# Designing an antibody Fv against ribosomal protein uL29

The target is bacterial large ribosomal subunit protein uL29 (residues unprefixed): MKAEDIKGKTADELKKMLVDLKQQQMTLRFQKAGGQLSNTAQIRGLRRDIARIQTVLEQQKGGPTAAKAKSPKSAKKTKAA

Starting antibody (heavy chain H:, light chain L:, each numbered sequentially): VH: QVQLQQSGPELVRPGASVKMSCKASGYTFTTSAIHWVKQRPGQALEWIGMIRPQSGLITLNQKFRGKATLNVDKSSNTAYMQLSSLTSEDSAVYYCARLLIATSYWGQGTTLTVSS VL: DIQMTQSPASLSASVGETVTITCRASENIGKVLTWYQQKQGKSPQLLVYNADILDEGVPSRFSGSGSGTQFSLKINSLQPEDFGGYFCQHQYGATVTFGGGTKLEVK

Predicted structure:
Amino acid sequence: MKAEDIKGKTADELKKMLVDLKQQQMTLRFQKAGGQLSNTAQIRGLRRDIARIQTVLEQQKGGPTAAKAKSPKSAKKTKAA
Amino acid sequence: QVQLQQSGPELVRPGASVKMSCKASGYTFTTSAIHWVKQRPGQALEWIGMIRPQSGLITLNQKFRGKATLNVDKSSNTAYMQLSSLTSEDSAVYYCARLLIATSYWGQGTTLTVSS
Amino acid sequence: DIQMTQSPASLSASVGETVTITCRASENIGKVLTWYQQKQGKSPQLLVYNADILDEGVPSRFSGSGSGTQFSLKINSLQPEDFGGYFCQHQYGATVTFGGGTKLEVK
């Protein structure tokens, strides 16, 4: 999965992708535990893709707008007099 | 746009074998498994198995071991299922599907009729 | 080896009624339960995933609920286009299991 596949996606779209990737990861882990999977490169790729999507989702939740909103609160209280 | 295009209807005699295809487009074929599902007229869906195109890894429903054989051709983005030793119990619509939790894409189905 | 028991197998209802279809899993599956609609002669179409999340474009009169071993699909104010087949599904590892299905017929 490339960064371009993630760019421009809404939070809802990214969450759907995450649900699907996690299910695929579980499938491969189950097959690995059963001895049916000899090449684990796809498991590593899924792990990387999941981490990328989780990072983008966290960035959307805690973006710069949230940090800026917290800073002005203290200044407003001192001016109310 | 994800599409799974299945091969046309088949009419075969008991004891024969049949091979049906499922051509994928609109996504990277190797990123997810292709599932095969059987549905007899008026009956429930029955999972046959799945194949992961990148590795060729297959998991079959135990009921279909010896009956169904799954393959892929990565160069043509096509999955195949062969059914052997056909009987009237094998007459059904067969679907290929990309089954994820939040996303589901199904082929249009291939009708198999096994008739003497 | 998880089994899905769906009920009722057949259901007659009139337009405007509310109906409920249930699935029971043989063991705890959390919320990993999918509902499909299947019109006669057509392939299944996704309605609900993760027990209670409606797929894009699915009318809000559909709702899913449940967790663990008991799950329900509810259709409020039944419309003519809602008649057809309904199936639940569970996936675990490589394995997929379907419920036996419910045929929803006009009364």
């Amino acid at each position: 999965m490339k960064a371009e596949d993630i760019k421009g996606k809404t939070a809802d779209e990214l969450k759907k992708m995450l649900v699907d990737l996690k299910q695929q990861q579980m499938t491969l882990r189950f097959q690995k535990a059963g001895g049916q999977l000899s090449n684990t490169a796809q498991i590593r790729g899924l792990r990387r893709d999941i981490a990328r999507i989780q990072t983008v989702l966290e960035q959307q939740k805690g973006g710069p707008t949230a940090a800026k909103a917290k800073s002005p609160k203290s200044a407003k209280k001192t001016k109310a007099a | 746009q994800v599409q799974l295009q299945q091969s046309g209807p088949e009419l075969v005699r008991p004891g024969a074998s049949v091979k049906m295809s499922c051509k994928a487009s609109g996504y990277t074929f190797t990123t997810s498994a292709i599932h095969w599902v059987k549905q007899r007229p008026g009956q429930a869906l029955e999972w046959i198995g799945m194949i992961r195109p990148q590795s060729g890894l297959i998991t079959l429903n135990q009921k279909f071991r010896g009956k169904a054989t799954l393959n892929v051709d990565k160069s043509s983005n096509t999955a195949y299922m062969q059914l052997s030793s056909l009987t009237s119990e094998d007459s059904a619509v067969y679907y290929c599907a990309r089954l994820l939790i939040a996303t589901s894409y199904w082929g249009q189905g291939t009708t198999l009729t096994v008739s003497s | 080896d998880i089994q899905m028991t769906q009920s009722p197998a057949s259901l007659s209802a009139s337009v405007g009624e509310t109906v409920t279809i249930t699935c029971r899993a043989s063991e705890n599956i959390g919320k990993v339960l999918t509902w499909y609609q299947q019109k006669q002669g057509k392939s299944p179409q996704l309605l609900v995933y993760n027990a209670d999340i409606l797929d894009e474009g699915v009318p809000s009169r559909f709702s899913g609920s449940g967790s663990g071993t008991q799950f329900s699909l509810k259709i409020n104010s039944l419309q003519p286009e809602d008649f057809g087949g309904y199936f639940c599904q569970h996936q675990y590892g490589a394995t997929v299991t379907f419920g036996g299905g419910t045929k929803l017929e006009v009364k």

Every structure and binding effect described here is computed rather than measured.

## The heavy-chain loops CDR-H2 and CDR-H3

Candidate 1 makes the swap H:Arg52Trp, where arginine rests against target Leu28. Is predicted binding worse or better?

Result: Better, and this becomes the running best. Tryptophan keeps the Leu28 contact, adds Gln24 and Thr27, and hydrogen-bonds to Gln31. Its broad ring probably covers this helix face more fully than a flexible arginine.

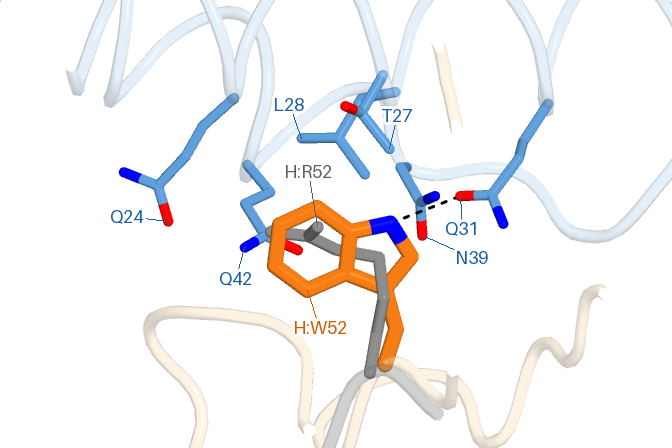
H:Arg52Trp, with the old side chain gray, the new one orange, and target residues including Gln24, Leu28 and Gln31 blue. Throughout, dashed lines are the polar contacts of just the one model drawn; the discussion ignores those that don't recur across predictions.

Candidate 2 combines H:Ser55Thr and H:Ile101Arg. Serine grazes Asn39; isoleucine contacts Val19 and Gln23, its backbone bonding to Asp20. Which way does predicted binding move?

Result: Upward, and both swaps carry forward. Threonine settles against Asn39, while arginine retains the old contacts and hydrogen-bonds to Gln23. The backbones of H:Thr103 and L:Gln91 gain bonds to Asp20 and Gln23, respectively. This richer polar network may explain the gain, though neither swap is tested alone.

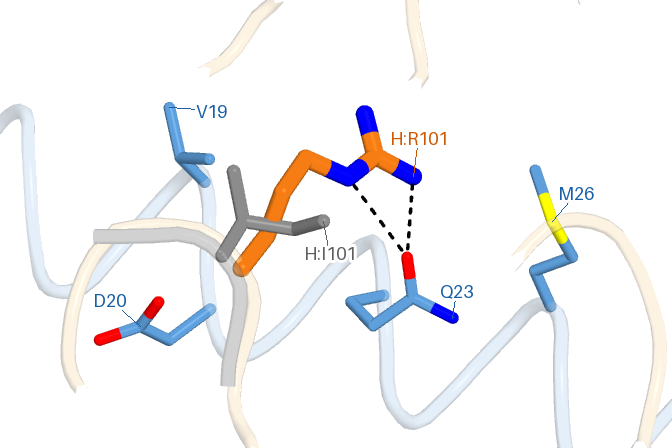
H:Ile101Arg beside target Val19, Asp20, Gln23 and Met26.

Candidate 3, H:Leu100Pro, replaces a leucine lying against Asp20 and Gln24. True or false: predicted binding about equals that of the running best?

Result: False; it is far worse, with no reliable bound structure. Proline restricts the backbone and may distort the loop that holds Asp20.

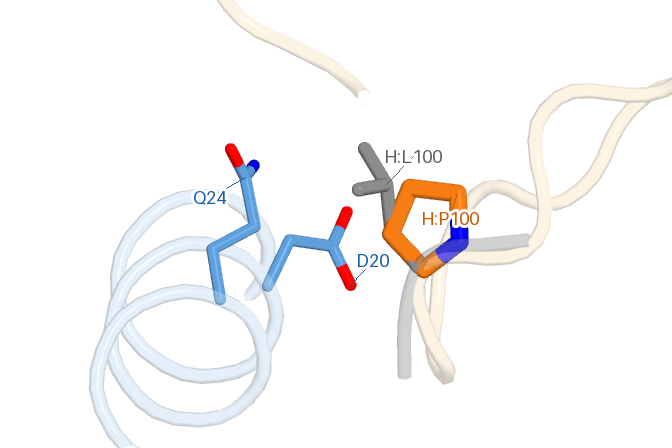
H:Leu100Pro beside target Asp20 and Gln24.

Candidate 4 pairs H:Ala102Tyr with H:Thr103Tyr. Both old residues hydrogen-bond to Asp20, and alanine also touches Lys16 and Val19. Is modelled binding worse or better?

Result: Far worse, and the antibody cannot be placed with confidence. Two large rings probably crowd a loop whose backbone sits close to Asp20.

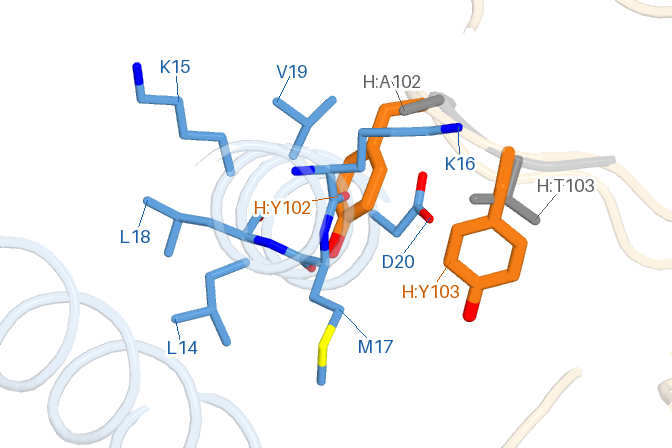
H:Ala102Tyr and H:Thr103Tyr overlaid on the earlier pose, near target Lys16, Val19 and Asp20.

Candidate 5 is H:Leu57Gln, where leucine contacts Gln31 and Gln36. In which direction does expected binding shift?

Result: Upward, so the swap stays. Glutamine hydrogen-bonds to Gln31 and leans on Leu37. The L:Ala94 backbone gains a bond to Gln31, while L:Gly93 loses one to Thr27. An amide plausibly suits this polar patch better than a hydrocarbon.

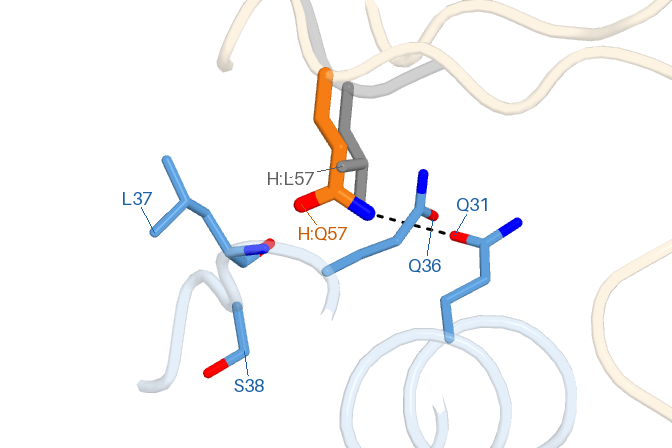
H:Leu57Gln beside target Gln31, Gln36, Leu37 and Ser38.

Candidate 6 carries H:Trp52Arg and H:Leu100Asp. Tryptophan spans Gln24, Thr27, Leu28 and Gln31; leucine meets Asp20 and Gln24. True or false: predicted binding stays about level?

Result: False; it falls sharply, leaving no dependable pose. The reversion undoes an earlier gain, and the new aspartate may be repelled by Asp20.

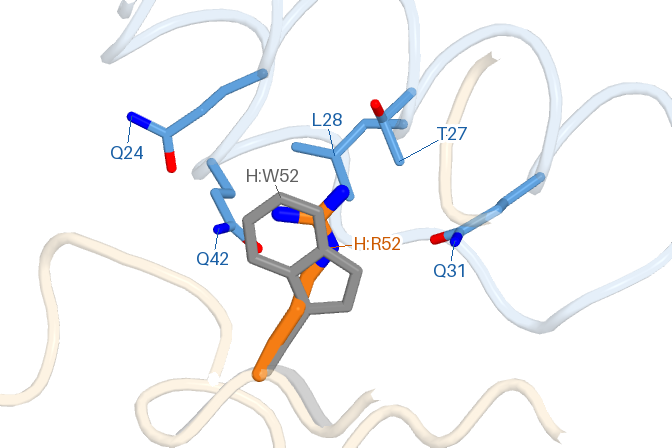
H:Trp52Arg overlaid on the earlier pose, near target Gln24, Thr27, Leu28 and Gln31.

## The light chain and its heavy-chain neighbours

Candidate 7 joins H:Leu100Asn to L:Ala94Tyr. Leucine touches Asp20 and Gln24; alanine lies against Phe30 and Gln31, its backbone bonding to the latter. Is computed binding worse or better?

Result: Far worse, with no trustworthy complex to inspect. Asparagine may sacrifice nonpolar packing and tyrosine may be too bulky, but their effects cannot be separated.

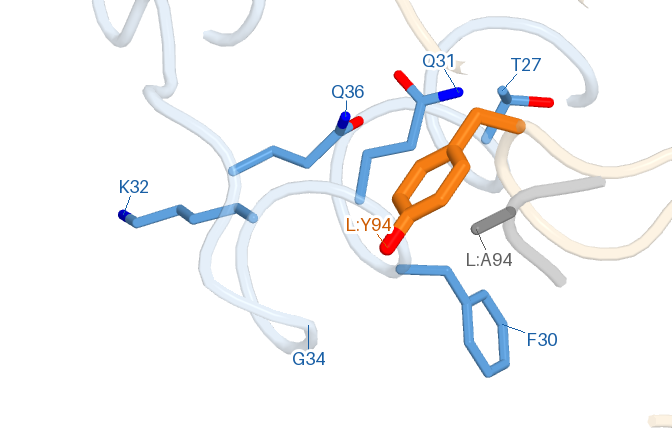
L:Ala94Tyr overlaid on the earlier pose, near target Phe30 and Gln31.

Candidate 8 makes H:Thr59Glu and L:Asp55Trp. Threonine hydrogen-bonds to Gln31 and Gln36, and aspartate forms a salt bridge with Lys16. Which way does predicted binding go?

Result: Steeply downward. Glutamate only brushes Gln31, and tryptophan finds no lasting contact. Losing polar anchors at both ends of the contacted helix is the likely cost.

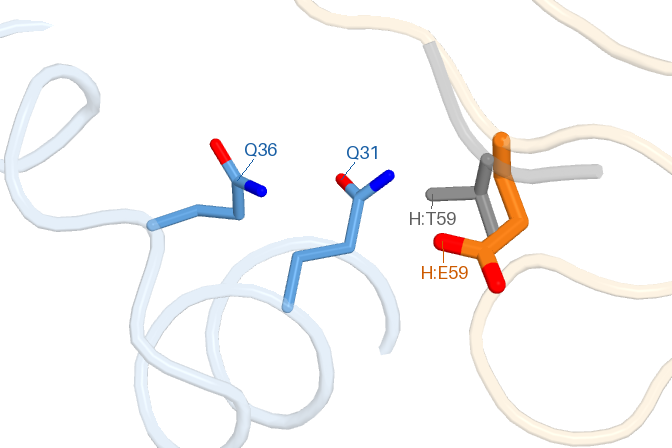
H:Thr59Glu beside target Gln31 and Gln36.

Candidate 9 combines H:Ile58Tyr and L:Tyr49Asn. Isoleucine scarcely reaches Gln36, while the framework tyrosine now rests on Val19. True or false: modelled binding roughly matches the running best?

Result: False; it is worse. H:Tyr58 merely grazes Leu37, and L:Asn49 makes no stable contact. CDR-H1 gains contacts, but hydrogen bonds to Gln23, Gln31 and Gln36 disappear. Lost packing at Val19 may contribute, though either swap could be responsible.

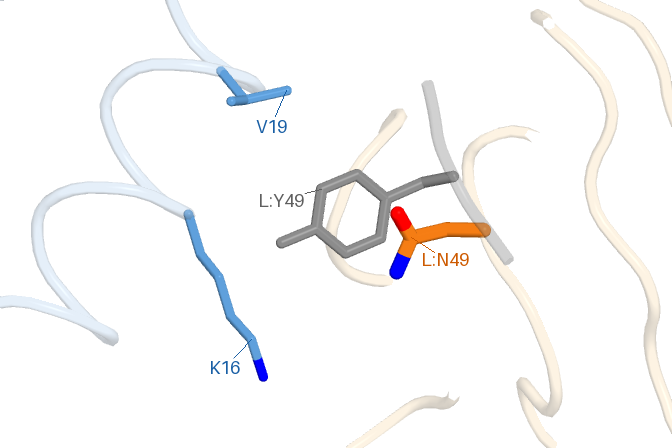
L:Tyr49Asn beside target Lys16 and Val19.

Candidate 10, H:Gln54Glu, changes a residue in light contact with Asn39 and Gln42. Is expected binding worse or better?

Result: Far worse. Glutamate skims Gln42, and CDR-L3 loses contacts with Gln23, Met26 and Phe30. The added charge may shift the whole pose; the local contacts alone do not explain so large a drop.

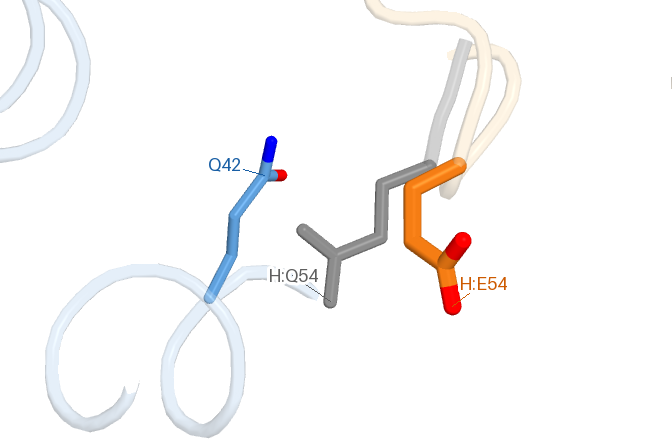
H:Gln54Glu near target Gln42, with the old binder overlaid on the new pose.

Candidate 11 pairs H:Leu100Gly with H:Ala102Tyr. Leucine contacts Asp20 and Gln24; alanine contacts Lys16 and Val19 and bonds to Asp20 through its backbone. Where does predicted binding head?

Result: Sharply downward, without a credible bound arrangement. Glycine removes packing and loosens the backbone, while tyrosine adds bulk; either could unsettle CDR-H3.

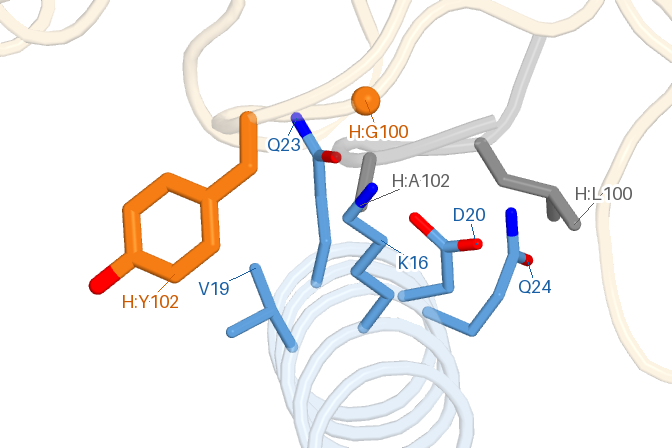
H:Leu100Gly and H:Ala102Tyr beside target Lys16, Val19, Asp20 and Gln24.

Candidate 12 carries L:Tyr49Leu and L:Gly93Asp. Tyrosine sits against Val19, and glycine lightly touches Met26, Thr27 and Phe30. True or false: computed binding is about unchanged?

Result: False; it is far worse, and the pose is uncertain. Aspartate may force a charge into a tight, largely nonpolar spot, although losing the tyrosine ring could also matter.

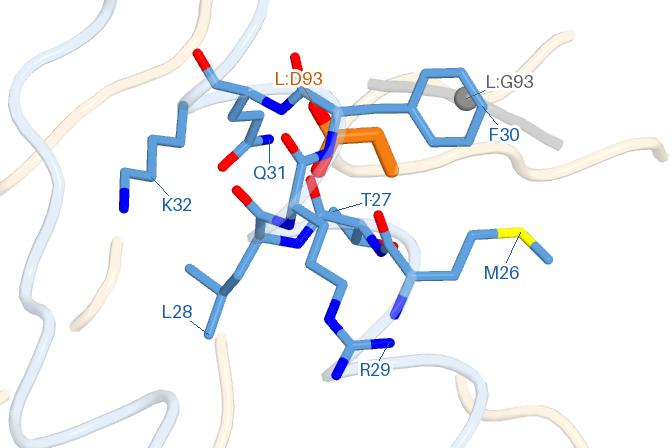
L:Gly93Asp overlaid on the earlier pose, near target Met26, Thr27 and Phe30.

Candidate 13, L:Asp55Glu, lengthens the salt-bridge partner of Lys16. Is predicted binding worse or better?

Result: Neither; it is about the same, and the running best keeps aspartate. Glutamate also pairs with Lys16, suggesting that charge matters more here than length.

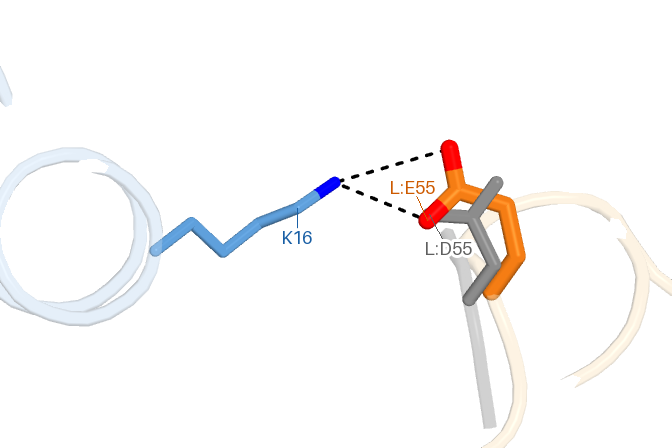
L:Asp55Glu beside target Lys16.

## CDR-H1 and the surrounding loops

Candidate 14 makes H:Ser32Tyr and L:Gln91Asn. Serine just reaches Gln24; glutamine lies against Gln23 and bonds to it through the backbone. Which way does modelled binding move?

Result: Upward, and both swaps are kept. Tyrosine covers Leu21 and Gln24, and asparagine adds a side-chain hydrogen bond to Gln23. H:Thr28 engages Met1 and Asp5, and H:Thr30 bonds to Gln42, though H:Gln57 loses its Gln31 bond. The pair probably benefits from a wider footprint.

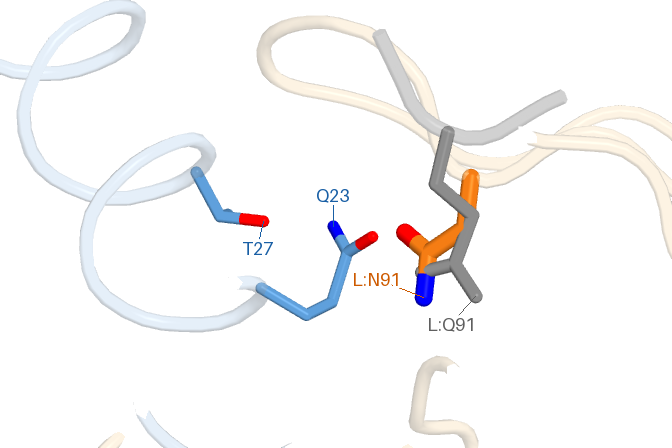
L:Gln91Asn beside target Gln23 and Thr27.

Candidate 15 combines H:Thr28Ser and H:Gln57Val. Threonine touches Met1 and bonds to Asp5; glutamine now contacts Leu37 and Asn39 and bonds to the Ser38 backbone. True or false: predicted binding holds about steady?

Result: False; it is worse. Serine only brushes Asp5, and valine hardly reaches Leu37. Both smaller side chains appear to give up packing, and valine's cannot hydrogen-bond.

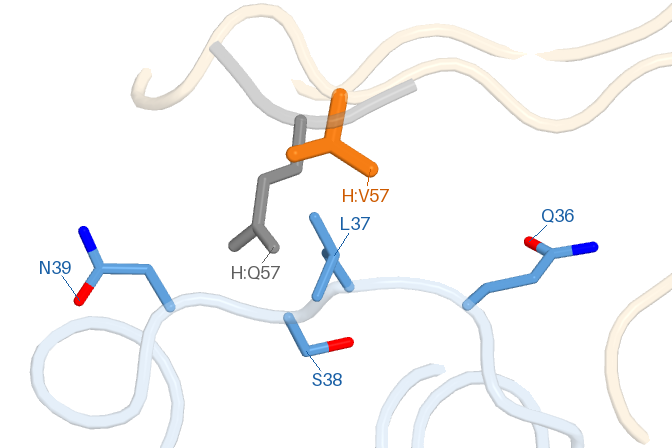
H:Gln57Val beside target Gln36, Leu37, Ser38 and Asn39.

Candidate 16 is L:Val32Tyr, where valine makes marginal contact with Gln23 and Met26. Is expected binding worse or better?

Result: Neither, so valine stays. Tyrosine presses against both residues and L:Gly93 regains its Thr27 bond, but H:Arg101 and L:Asn91 lose side-chain bonds to Gln23. The gains and losses seem to cancel.

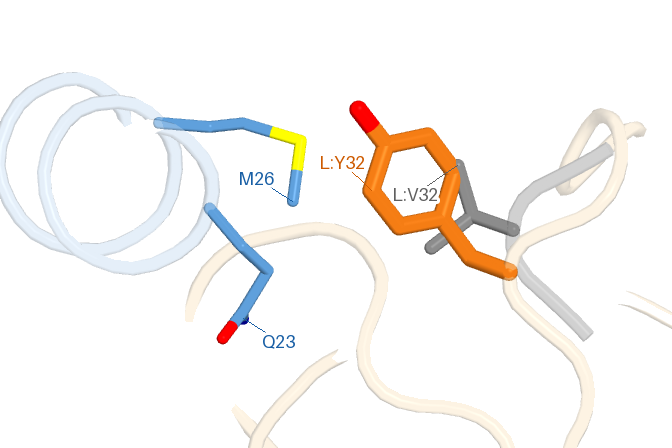
L:Val32Tyr beside target Gln23 and Met26.

Candidate 17 pairs H:Tyr32Leu with L:Asp55Glu. Tyrosine rests on Leu21 and Gln24, and aspartate pairs with Lys16. In which direction does computed binding shift?

Result: Steeply downward. The salt bridge survives, but leucine reaches only Gln24, and H:Thr28 loses Met1. Since L:Asp55Glu alone is neutral in candidate 13, H:Tyr32Leu is the likelier cause, though the lost packing may not explain the whole drop.

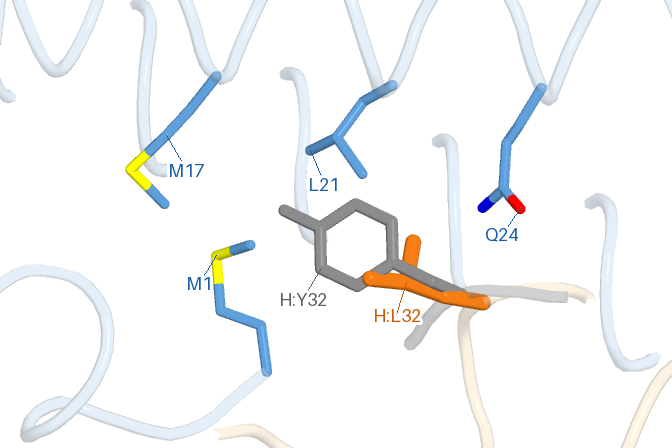
H:Tyr32Leu beside target Met1, Met17, Leu21 and Gln24.

Candidate 18 carries H:Thr30Val and H:Thr55Ile. The backbone of H:Thr30 bonds to Gln42, and H:Thr55 contacts Asn39. True or false: predicted binding about equals that of the running best?

Result: True, and neither swap is kept. Valine preserves the backbone bond, while isoleucine touches Asn39 and Gln42. Neither threonine hydroxyl appears essential.

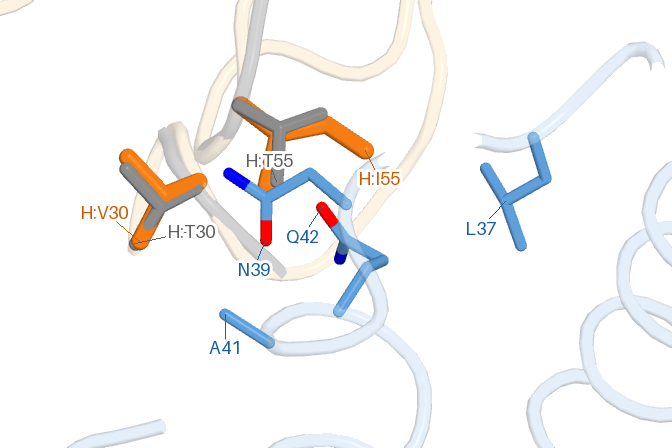
H:Thr30Val and H:Thr55Ile beside target Leu37, Asn39, Ala41 and Gln42.

## The whole interface

The overall best is candidate 14, predicted to bind far better than the start, with a confidently modelled interface. It carries H:Ser32Tyr, H:Arg52Trp, H:Ser55Thr, H:Leu57Gln, H:Ile101Arg and L:Gln91Asn.

Final sequence: VH: QVQLQQSGPELVRPGASVKMSCKASGYTFTTYAIHWVKQRPGQALEWIGMIWPQTGQITLNQKFRGKATLNVDKSSNTAYMQLSSLTSEDSAVYYCARLLRATSYWGQGTTLTVSS VL: DIQMTQSPASLSASVGETVTITCRASENIGKVLTWYQQKQGKSPQLLVYNADILDEGVPSRFSGSGSGTQFSLKINSLQPEDFGGYFCQHNYGATVTFGGGTKLEVK

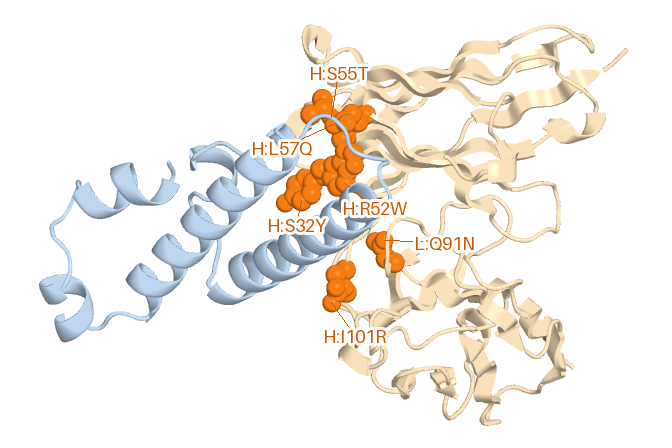
The final complex, with the target pale blue, the binder pale orange, and side chains that differ from the start as orange spheres.

The predictions favor a binder that follows the target helix from Lys16 to Gln31. CDR-H3 holds Asp20 using H:Leu100, compact H:Ala102 and H:Thr103, and backbone hydrogen bonds. An acidic residue at L:55, either aspartate or glutamate, meets Lys16, while L:Tyr92 covers Met26 and Phe30.

Single swaps support a broad aromatic ring at H:52 and a long, neutral polar side chain at H:57. Paired swaps suggest an aromatic at H:32 over Leu21, hydrogen-bonding partners for Gln23 at H:101 and L:91, and threonine at H:59 for Gln31 and Gln36. Positions H:30, H:55 and L:32 look more tolerant.

The predictions disfavor proline at H:100 and negative charge at H:54. With less certainty, because these swaps come in pairs, they also argue against polar or tiny replacements for H:Leu100, shortening H:Gln57, removing the L:Tyr49 ring, an acid at H:59 or L:93, and bulky rings at H:102, H:103 or L:94, where the binder's backbone runs close to the target.